# Designing a minibinder against Cu-Zn superoxide dismutase

The target is superoxide dismutase [Cu-Zn] from Pseudomonadota.

Target sequence: MSRSVFAAALTVALFSATPSFAEDAAQPVMAKATLINTDGEEAGMATLTQGPSGVLIHVKVEGLTPGKHGLHLHAHGVCEPHEGFKTAKGHVGKVPGGHGLLNPEGPEPGDIPNIFVGADGVGEMEAFTSLVSLVEGPNNLLDDDGSTFIIHENADDHLTQPIGGAGARVACGVIEAD

Starting binder: QFFLGSENNEEDYELLEEFLRQRGVHAPEHYKVLYKYLFLGEEDFDDDEEDLIDWVLEKYGRELREYFREKRRQ

Backbone model:
Amino acid sequence: MSRSVFAAALTVALFSATPSFAEDAAQPVMAKATLINTDGEEAGMATLTQGPSGVLIHVKVEGLTPGKHGLHLHAHGVCEPHEGFKTAKGHVGKVPGGHGLLNPEGPEPGDIPNIFVGADGVGEMEAFTSLVSLVEGPNNLLDDDGSTFIIHENADDHLTQPIGGAGARVACGVIEAD
Amino acid sequence: QFFLGSENNEEDYELLEEFLRQRGVHAPEHYKVLYKYLFLGEEDFDDDEEDLIDWVLEKYGRELREYFREKRRQ
């Protein structure tokens, strides 16, 4: 008794695997900071949004002197205006000789571009950095020590050690999960 | 530690400024913070200022001591 080969009719069911659009994707991790000046008065706000490759930062300030101001991430989540925000400590990810976005030996993780302040004392900037995060890992801005934004009195030249010639601290904001 | 007790504050600041400019250091924060540390004996600095002091002294500290020693003999 020979086994007969039967031709099964191949019904090709075209599965249109419609891509499931992730329309309900979880919101990115976000953080915010209210900036205060050395008198403890509100001087602006910042938002931070965790992207897939880094953090998007938006900052708006008012009541500062016209011109460029150095803007850096500092490693301690405390803004005490007494004695110029000393308790915010140093830069996130500080490395001797490593300061500056234009430095071949840098940048430090806390290095970000200047904020430009207009003649009306108002400044706004948006920047991206891949060197910090709002989630687990190195340079997590929301770790147990927290982090701050610090605005300096002068421009950061992105080269001069250790802080680009930026000078004294004139505003500070504690970075908090939103 | 360095030049405590100097009585010629304006001349010492100008000499410090000249020293730093000759070495390509043109940031005013270097002059002011270093002057406070070296000549006024201030000790209460923030982390940025301490890092500035440490950086300049690591890089130029020997030359700085020699420079001021020579100028004060003149």

All structures and changes in binding described here are computed predictions, with no measurement to confirm them.

## The binder's acidic loop and third helix

Q: True or false: leucine in place of the binder's Asp44 would boost predicted affinity.

A: False; predicted affinity falls sharply. In the starting design, this loop aspartate forms a salt bridge with target Lys86, despite lying near the target's negative Glu83. The variant cannot be placed reliably on the target, but losing the bridge plausibly costs more than relieving the repulsion gains.

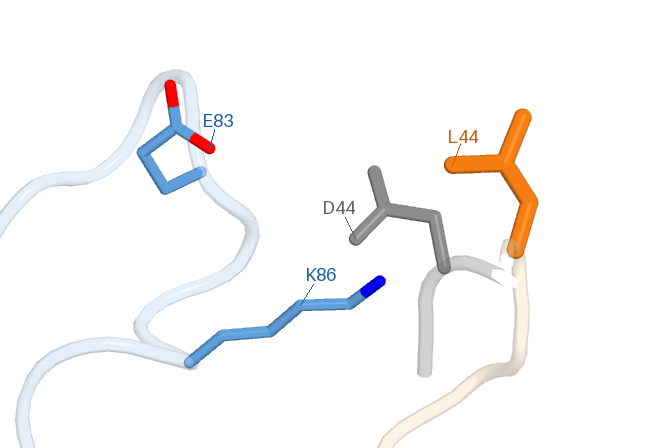
Leucine in place of Asp44 near target Glu83 and Lys86, with the old side chain gray, the new one orange and target residues blue. These views use one predicted model apiece and draw its polar contacts as dashes; the text goes by what most predictions agree on, which may be fewer bonds.

Q: May I ask whether isoleucine in place of the binder's Leu52 is bad news for binding?

A: Yes, predicted binding weakens. Leucine, in the third helix, rests against target Pro162, whereas the variant's position is uncertain. Both side chains are hydrophobic and equal in size, so shape may matter here.

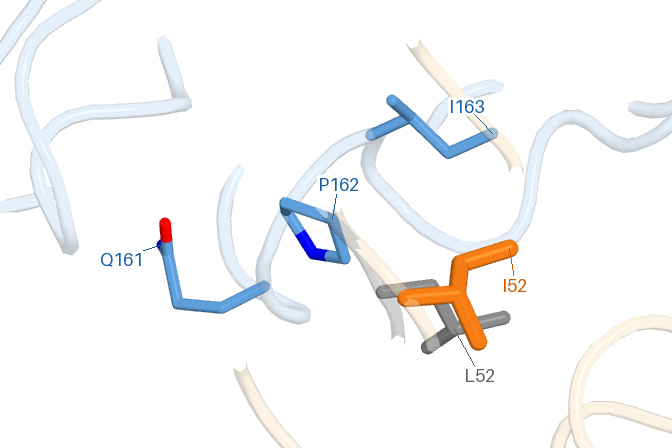
Isoleucine in place of Leu52, with target Gln161, Pro162 and Ile163.

## The second and third helices

Q: True or false: with arginine in place of its His30, the binder no longer binds as well as the best design so far.

A: True, it is predicted to bind less well. This second-helix histidine hydrogen-bonds to the backbone of target Gln161. The longer arginine may fit poorly, though there is no dependable model of the complex to show it.

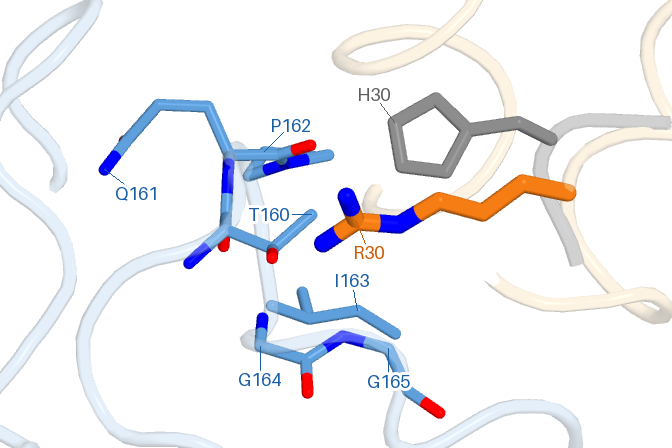
Arginine in place of His30, overlaid on the earlier pose beside target Thr160 through Gly165.

Q: True or false: threonine in place of the binder's Asp47 would raise affinity.

A: False; computed affinity drops. The aspartate, in the third helix, lies against target Lys89 and Gly90. Its charge may help beside the lysine, but the variant's contacts cannot be established. The starting design stays.

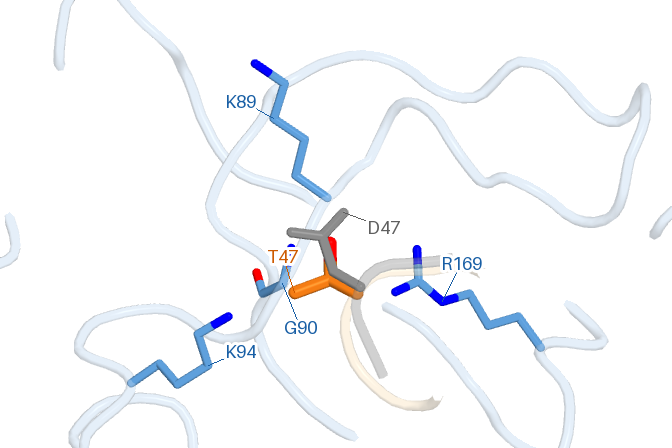
Threonine in place of Asp47, overlaid on the earlier pose near target Lys89, Gly90 and Lys94.

Q: Is tryptophan in place of the binder's Glu29 bad news for binding?

A: No, it is very good news: predicted binding improves greatly. The second-helix glutamate touches target Gly167 and hydrogen-bonds to its backbone. Tryptophan gives up that bond but lies against both Gly167 and Ile163 of the target, and binder Asp47 gains a salt bridge to target Lys94. Covering the hydrophobic isoleucine with a broad ring probably helps. This variant becomes the best design so far, and Trp29 carries forward.

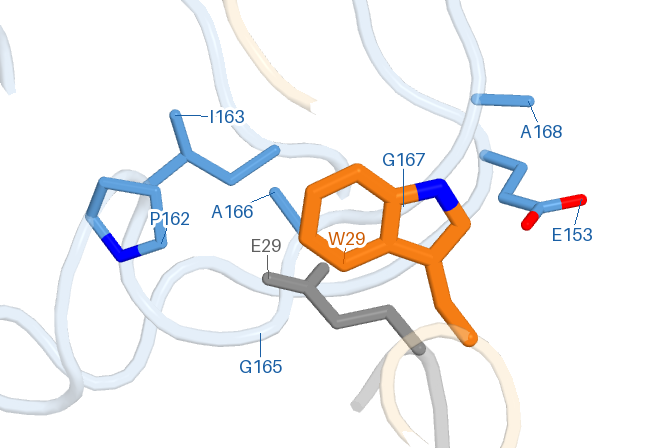
Tryptophan in place of Glu29, with target Ile163, Gly165 and Gly167.

## The acidic stretch facing the target's basic residues

Q: True or false: with glutamate in place of its Asp47, the binder falls behind the best design so far.

A: False; it is expected to bind about as well. Glutamate keeps the contacts with target Lys89, Gly90 and Lys94, and adds a hydrogen bond to that glycine's backbone. The extra bond brings no clear advantage, so aspartate stays.

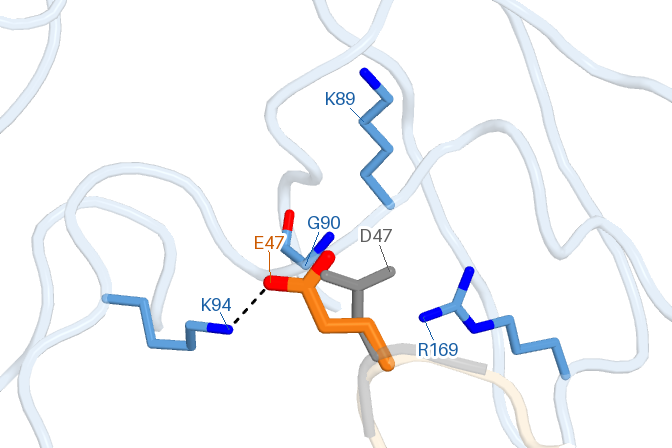
Glutamate in place of Asp47, with target Lys89, Gly90 and Lys94.

Q: True or false: asparagine in place of the binder's Asp51 would boost affinity.

A: False; modelled affinity goes down. This third-helix position still touches target Lys94 and Pro162, but its salt bridge to the lysine becomes a hydrogen bond, and binder Asp47 loses its own bridge there. Since asparagine is nearly the same shape, the missing charge is the likely cause.

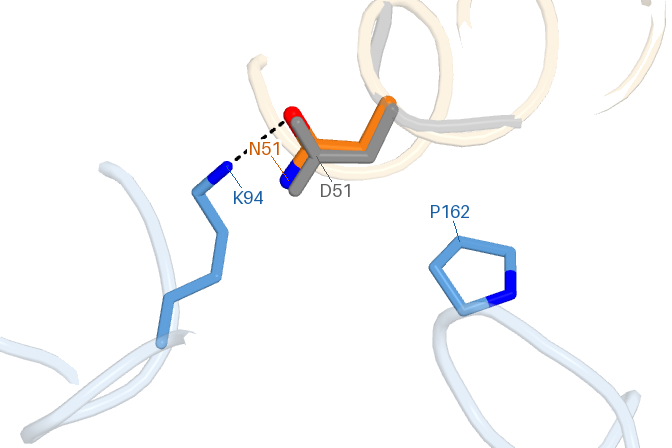
Asparagine in place of Asp51, with target Lys94 and Pro162.

Q: May I ask whether alanine in place of the binder's Asp46 is bad news?

A: Yes, very bad news for predicted binding. The loop aspartate touches target Lys86 and forms a salt bridge with target Arg169. Alanine, probably because it is short and uncharged, makes no lasting contact. Binder Asp47 also loses its bridge to target Lys94, and binder Trp55 its contact with target Gly97.

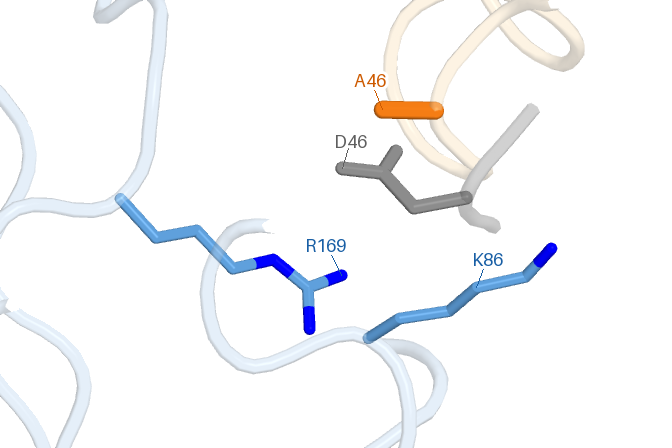
Alanine in place of Asp46, with target Lys86 and Arg169.

Q: True or false: with leucine in place of its Asp47, the binder no longer matches the best design so far.

A: True, it is predicted to bind far less well. Leucine still touches target Lys89 but loses target Gly90 and the bridge to Lys94. Neighboring binder Asp46 lets go of target Lys86 and Arg169, and a new contact between binder Trp29 and target Gly165 does not compensate. A hydrophobic side chain seems to unsettle this charged network.

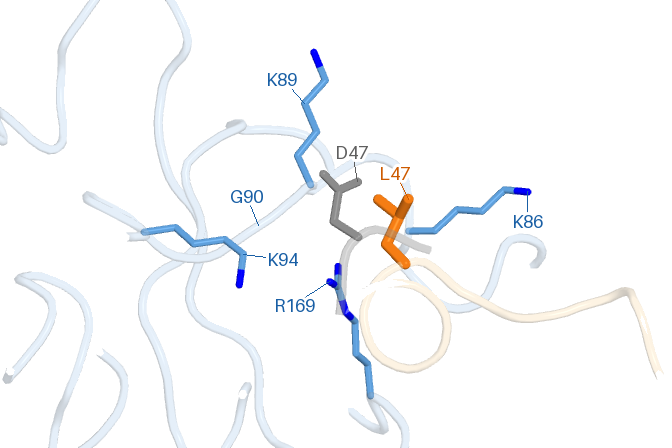
Leucine in place of Asp47, with target Lys86, Lys89, Gly90, Lys94 and Arg169.

## The loop before the second helix

Q: True or false: phenylalanine in place of the binder's Val25 would increase affinity.

A: True, predicted affinity goes up. Valine has no consistent partner on the target, whereas phenylalanine reaches target Thr160, and binder Ala27 now meets target Gly165. The added packing apparently outweighs the loss of binder His30's hydrogen bond to target Gln161. The best design so far now carries both Phe25 and Trp29.

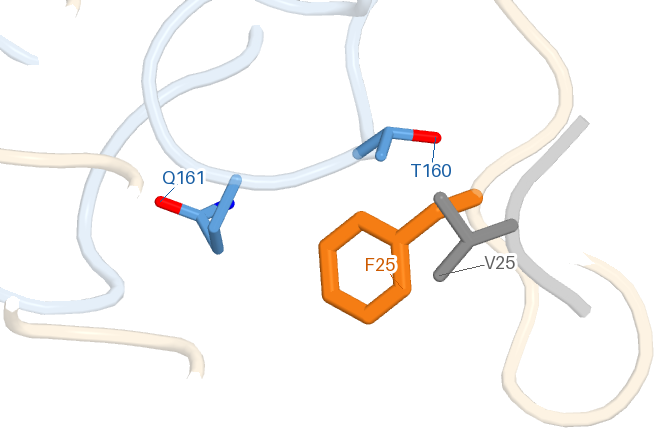
Phenylalanine in place of Val25, with target Thr160 and Gln161.

## The third helix and the loop leading into it

Q: With Phe25 present, is glutamate in place of the binder's Asp47 bad news?

A: No, the prediction is neither good nor bad. Glutamate again preserves this position's contacts and adds a hydrogen bond to the backbone of target Gly90. Binder Asp44 also no longer sits close to target Glu83, without evident benefit. Aspartate is retained.

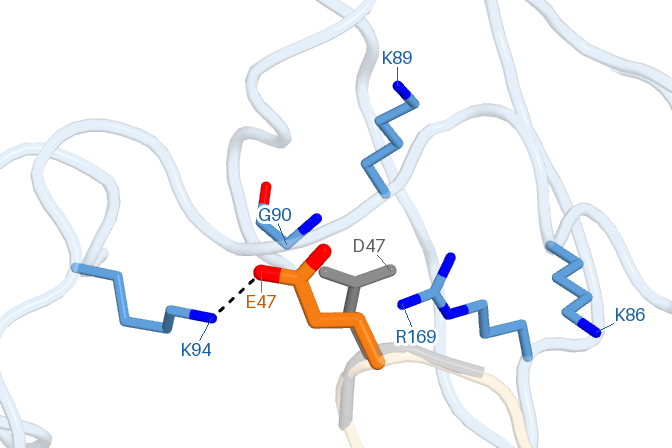
Glutamate in place of Asp47, with target Lys86, Lys89, Gly90 and Lys94.

Q: True or false: with phenylalanine in place of its Asp48, the binder no longer binds as well as the best design so far.

A: True, predicted binding is much weaker. This third-helix aspartate touches target Ile163 and forms a salt bridge with target Arg169. Phenylalanine cannot supply that charge, and no trustworthy arrangement of the complex emerges.

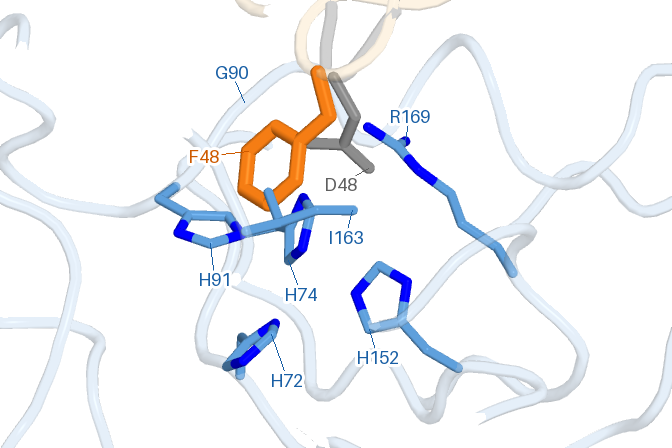
Phenylalanine in place of Asp48, overlaid on the earlier pose near target His74, His91, His152, Ile163 and Arg169.

Q: True or false: tryptophan in place of the binder's Asp48 would boost affinity.

A: False; computed affinity drops steeply, and the binder's placement is again uncertain. Both aromatic substitutions remove a charge partner for target Arg169 and add bulk near the target's histidines. Either effect could be responsible.

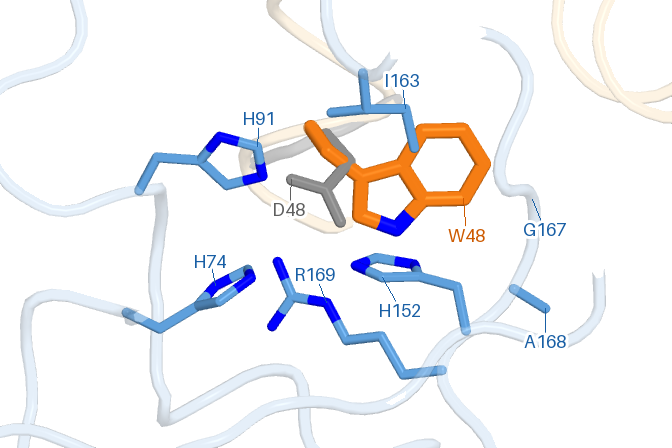
Tryptophan in place of Asp48, overlaid on the earlier pose near target His74, His91, His152 and Arg169.

Q: May I ask whether proline in place of the binder's Asp51 is bad news?

A: Yes, modelled binding suffers. Proline keeps the contact with target Pro162 but loses target Lys94. Binder Asp46 also loses its bridge to target Arg169, and binder Asp47 its contact with target Gly90. As with asparagine, lost charge is a likely reason, and proline may also strain the helix.

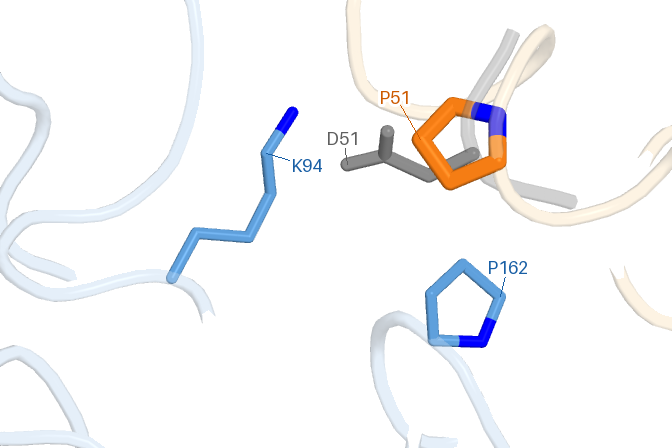
Proline in place of Asp51, with target Lys94 and Pro162.

Q: True or false: with threonine in place of its Asp47, the binder carrying Phe25 and Trp29 no longer binds as well.

A: False; predicted binding is about the same, and aspartate stays. Threonine still lies against target Lys89 and Gly90, without the bridge to target Lys94. The same substitution sets the starting design back, so the added aromatic contacts may make this position more forgiving.

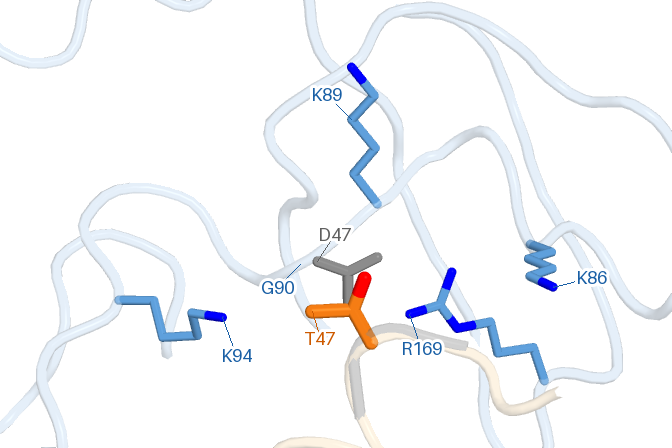
Threonine in place of Asp47, with target Lys89, Gly90 and Lys94.

Q: True or false: arginine in place of the binder's Phe45 would raise affinity.

A: False; predicted affinity stays roughly level, and the substitution is not kept. Either side chain at this loop position only grazes target Lys86, which may explain the indifference. Binder Asp47 loses its bridge to target Lys94 at no apparent cost.

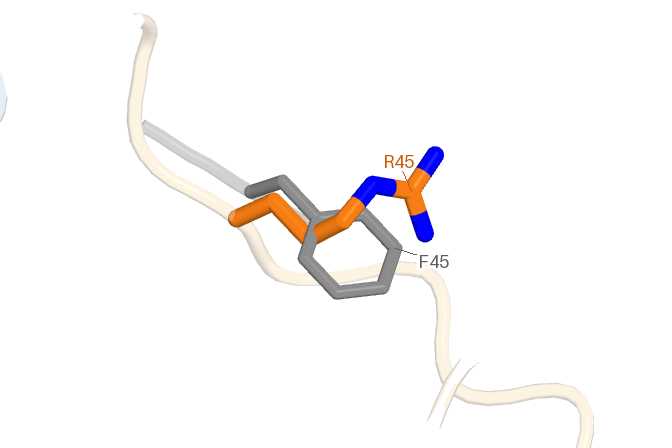
Arginine in place of Phe45, with no target residue near enough to draw.

## What this target wants from a binder

The best design overall has tryptophan in place of Glu29 and phenylalanine in place of Val25. It is predicted to bind far better than the start, and its interface is modelled with confidence.

Final binder: QFFLGSENNEEDYELLEEFLRQRGFHAPWHYKVLYKYLFLGEEDFDDDEEDLIDWVLEKYGRELREYFREKRRQ

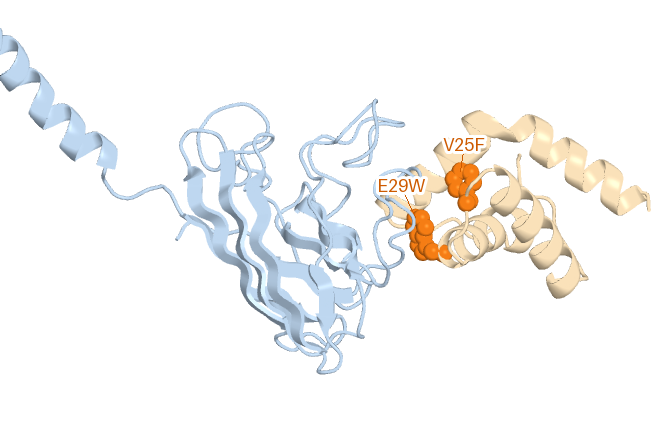
The final complex, with the target pale blue, the binder pale orange, and binder Phe25 and Trp29 as orange spheres.

The predictions favor hydrophobic packing along the target loop from Thr160 to Gly167. Large aromatic side chains suit binder positions 25 and 29, with Trp29 over target Ile163 and Gly167 giving the larger gain. Leucine is preferred to isoleucine at binder position 52, against target Pro162. Binder Ala27 and Trp55 also touch this loop, though neither is varied.

They also favor acidic side chains facing the target's positive charges: binder Asp44 opposite target Lys86, binder Asp46 and Asp48 opposite target Arg169, and binder Asp51 opposite target Lys94. Binder position 47 is more tolerant, accepting glutamate and, with both aromatic substitutions present, threonine.

In the binder, the predictions argue against removing the charge at 44, 46, 48 or 51, and against bulky rings at 48, leucine at 47 and arginine at 30.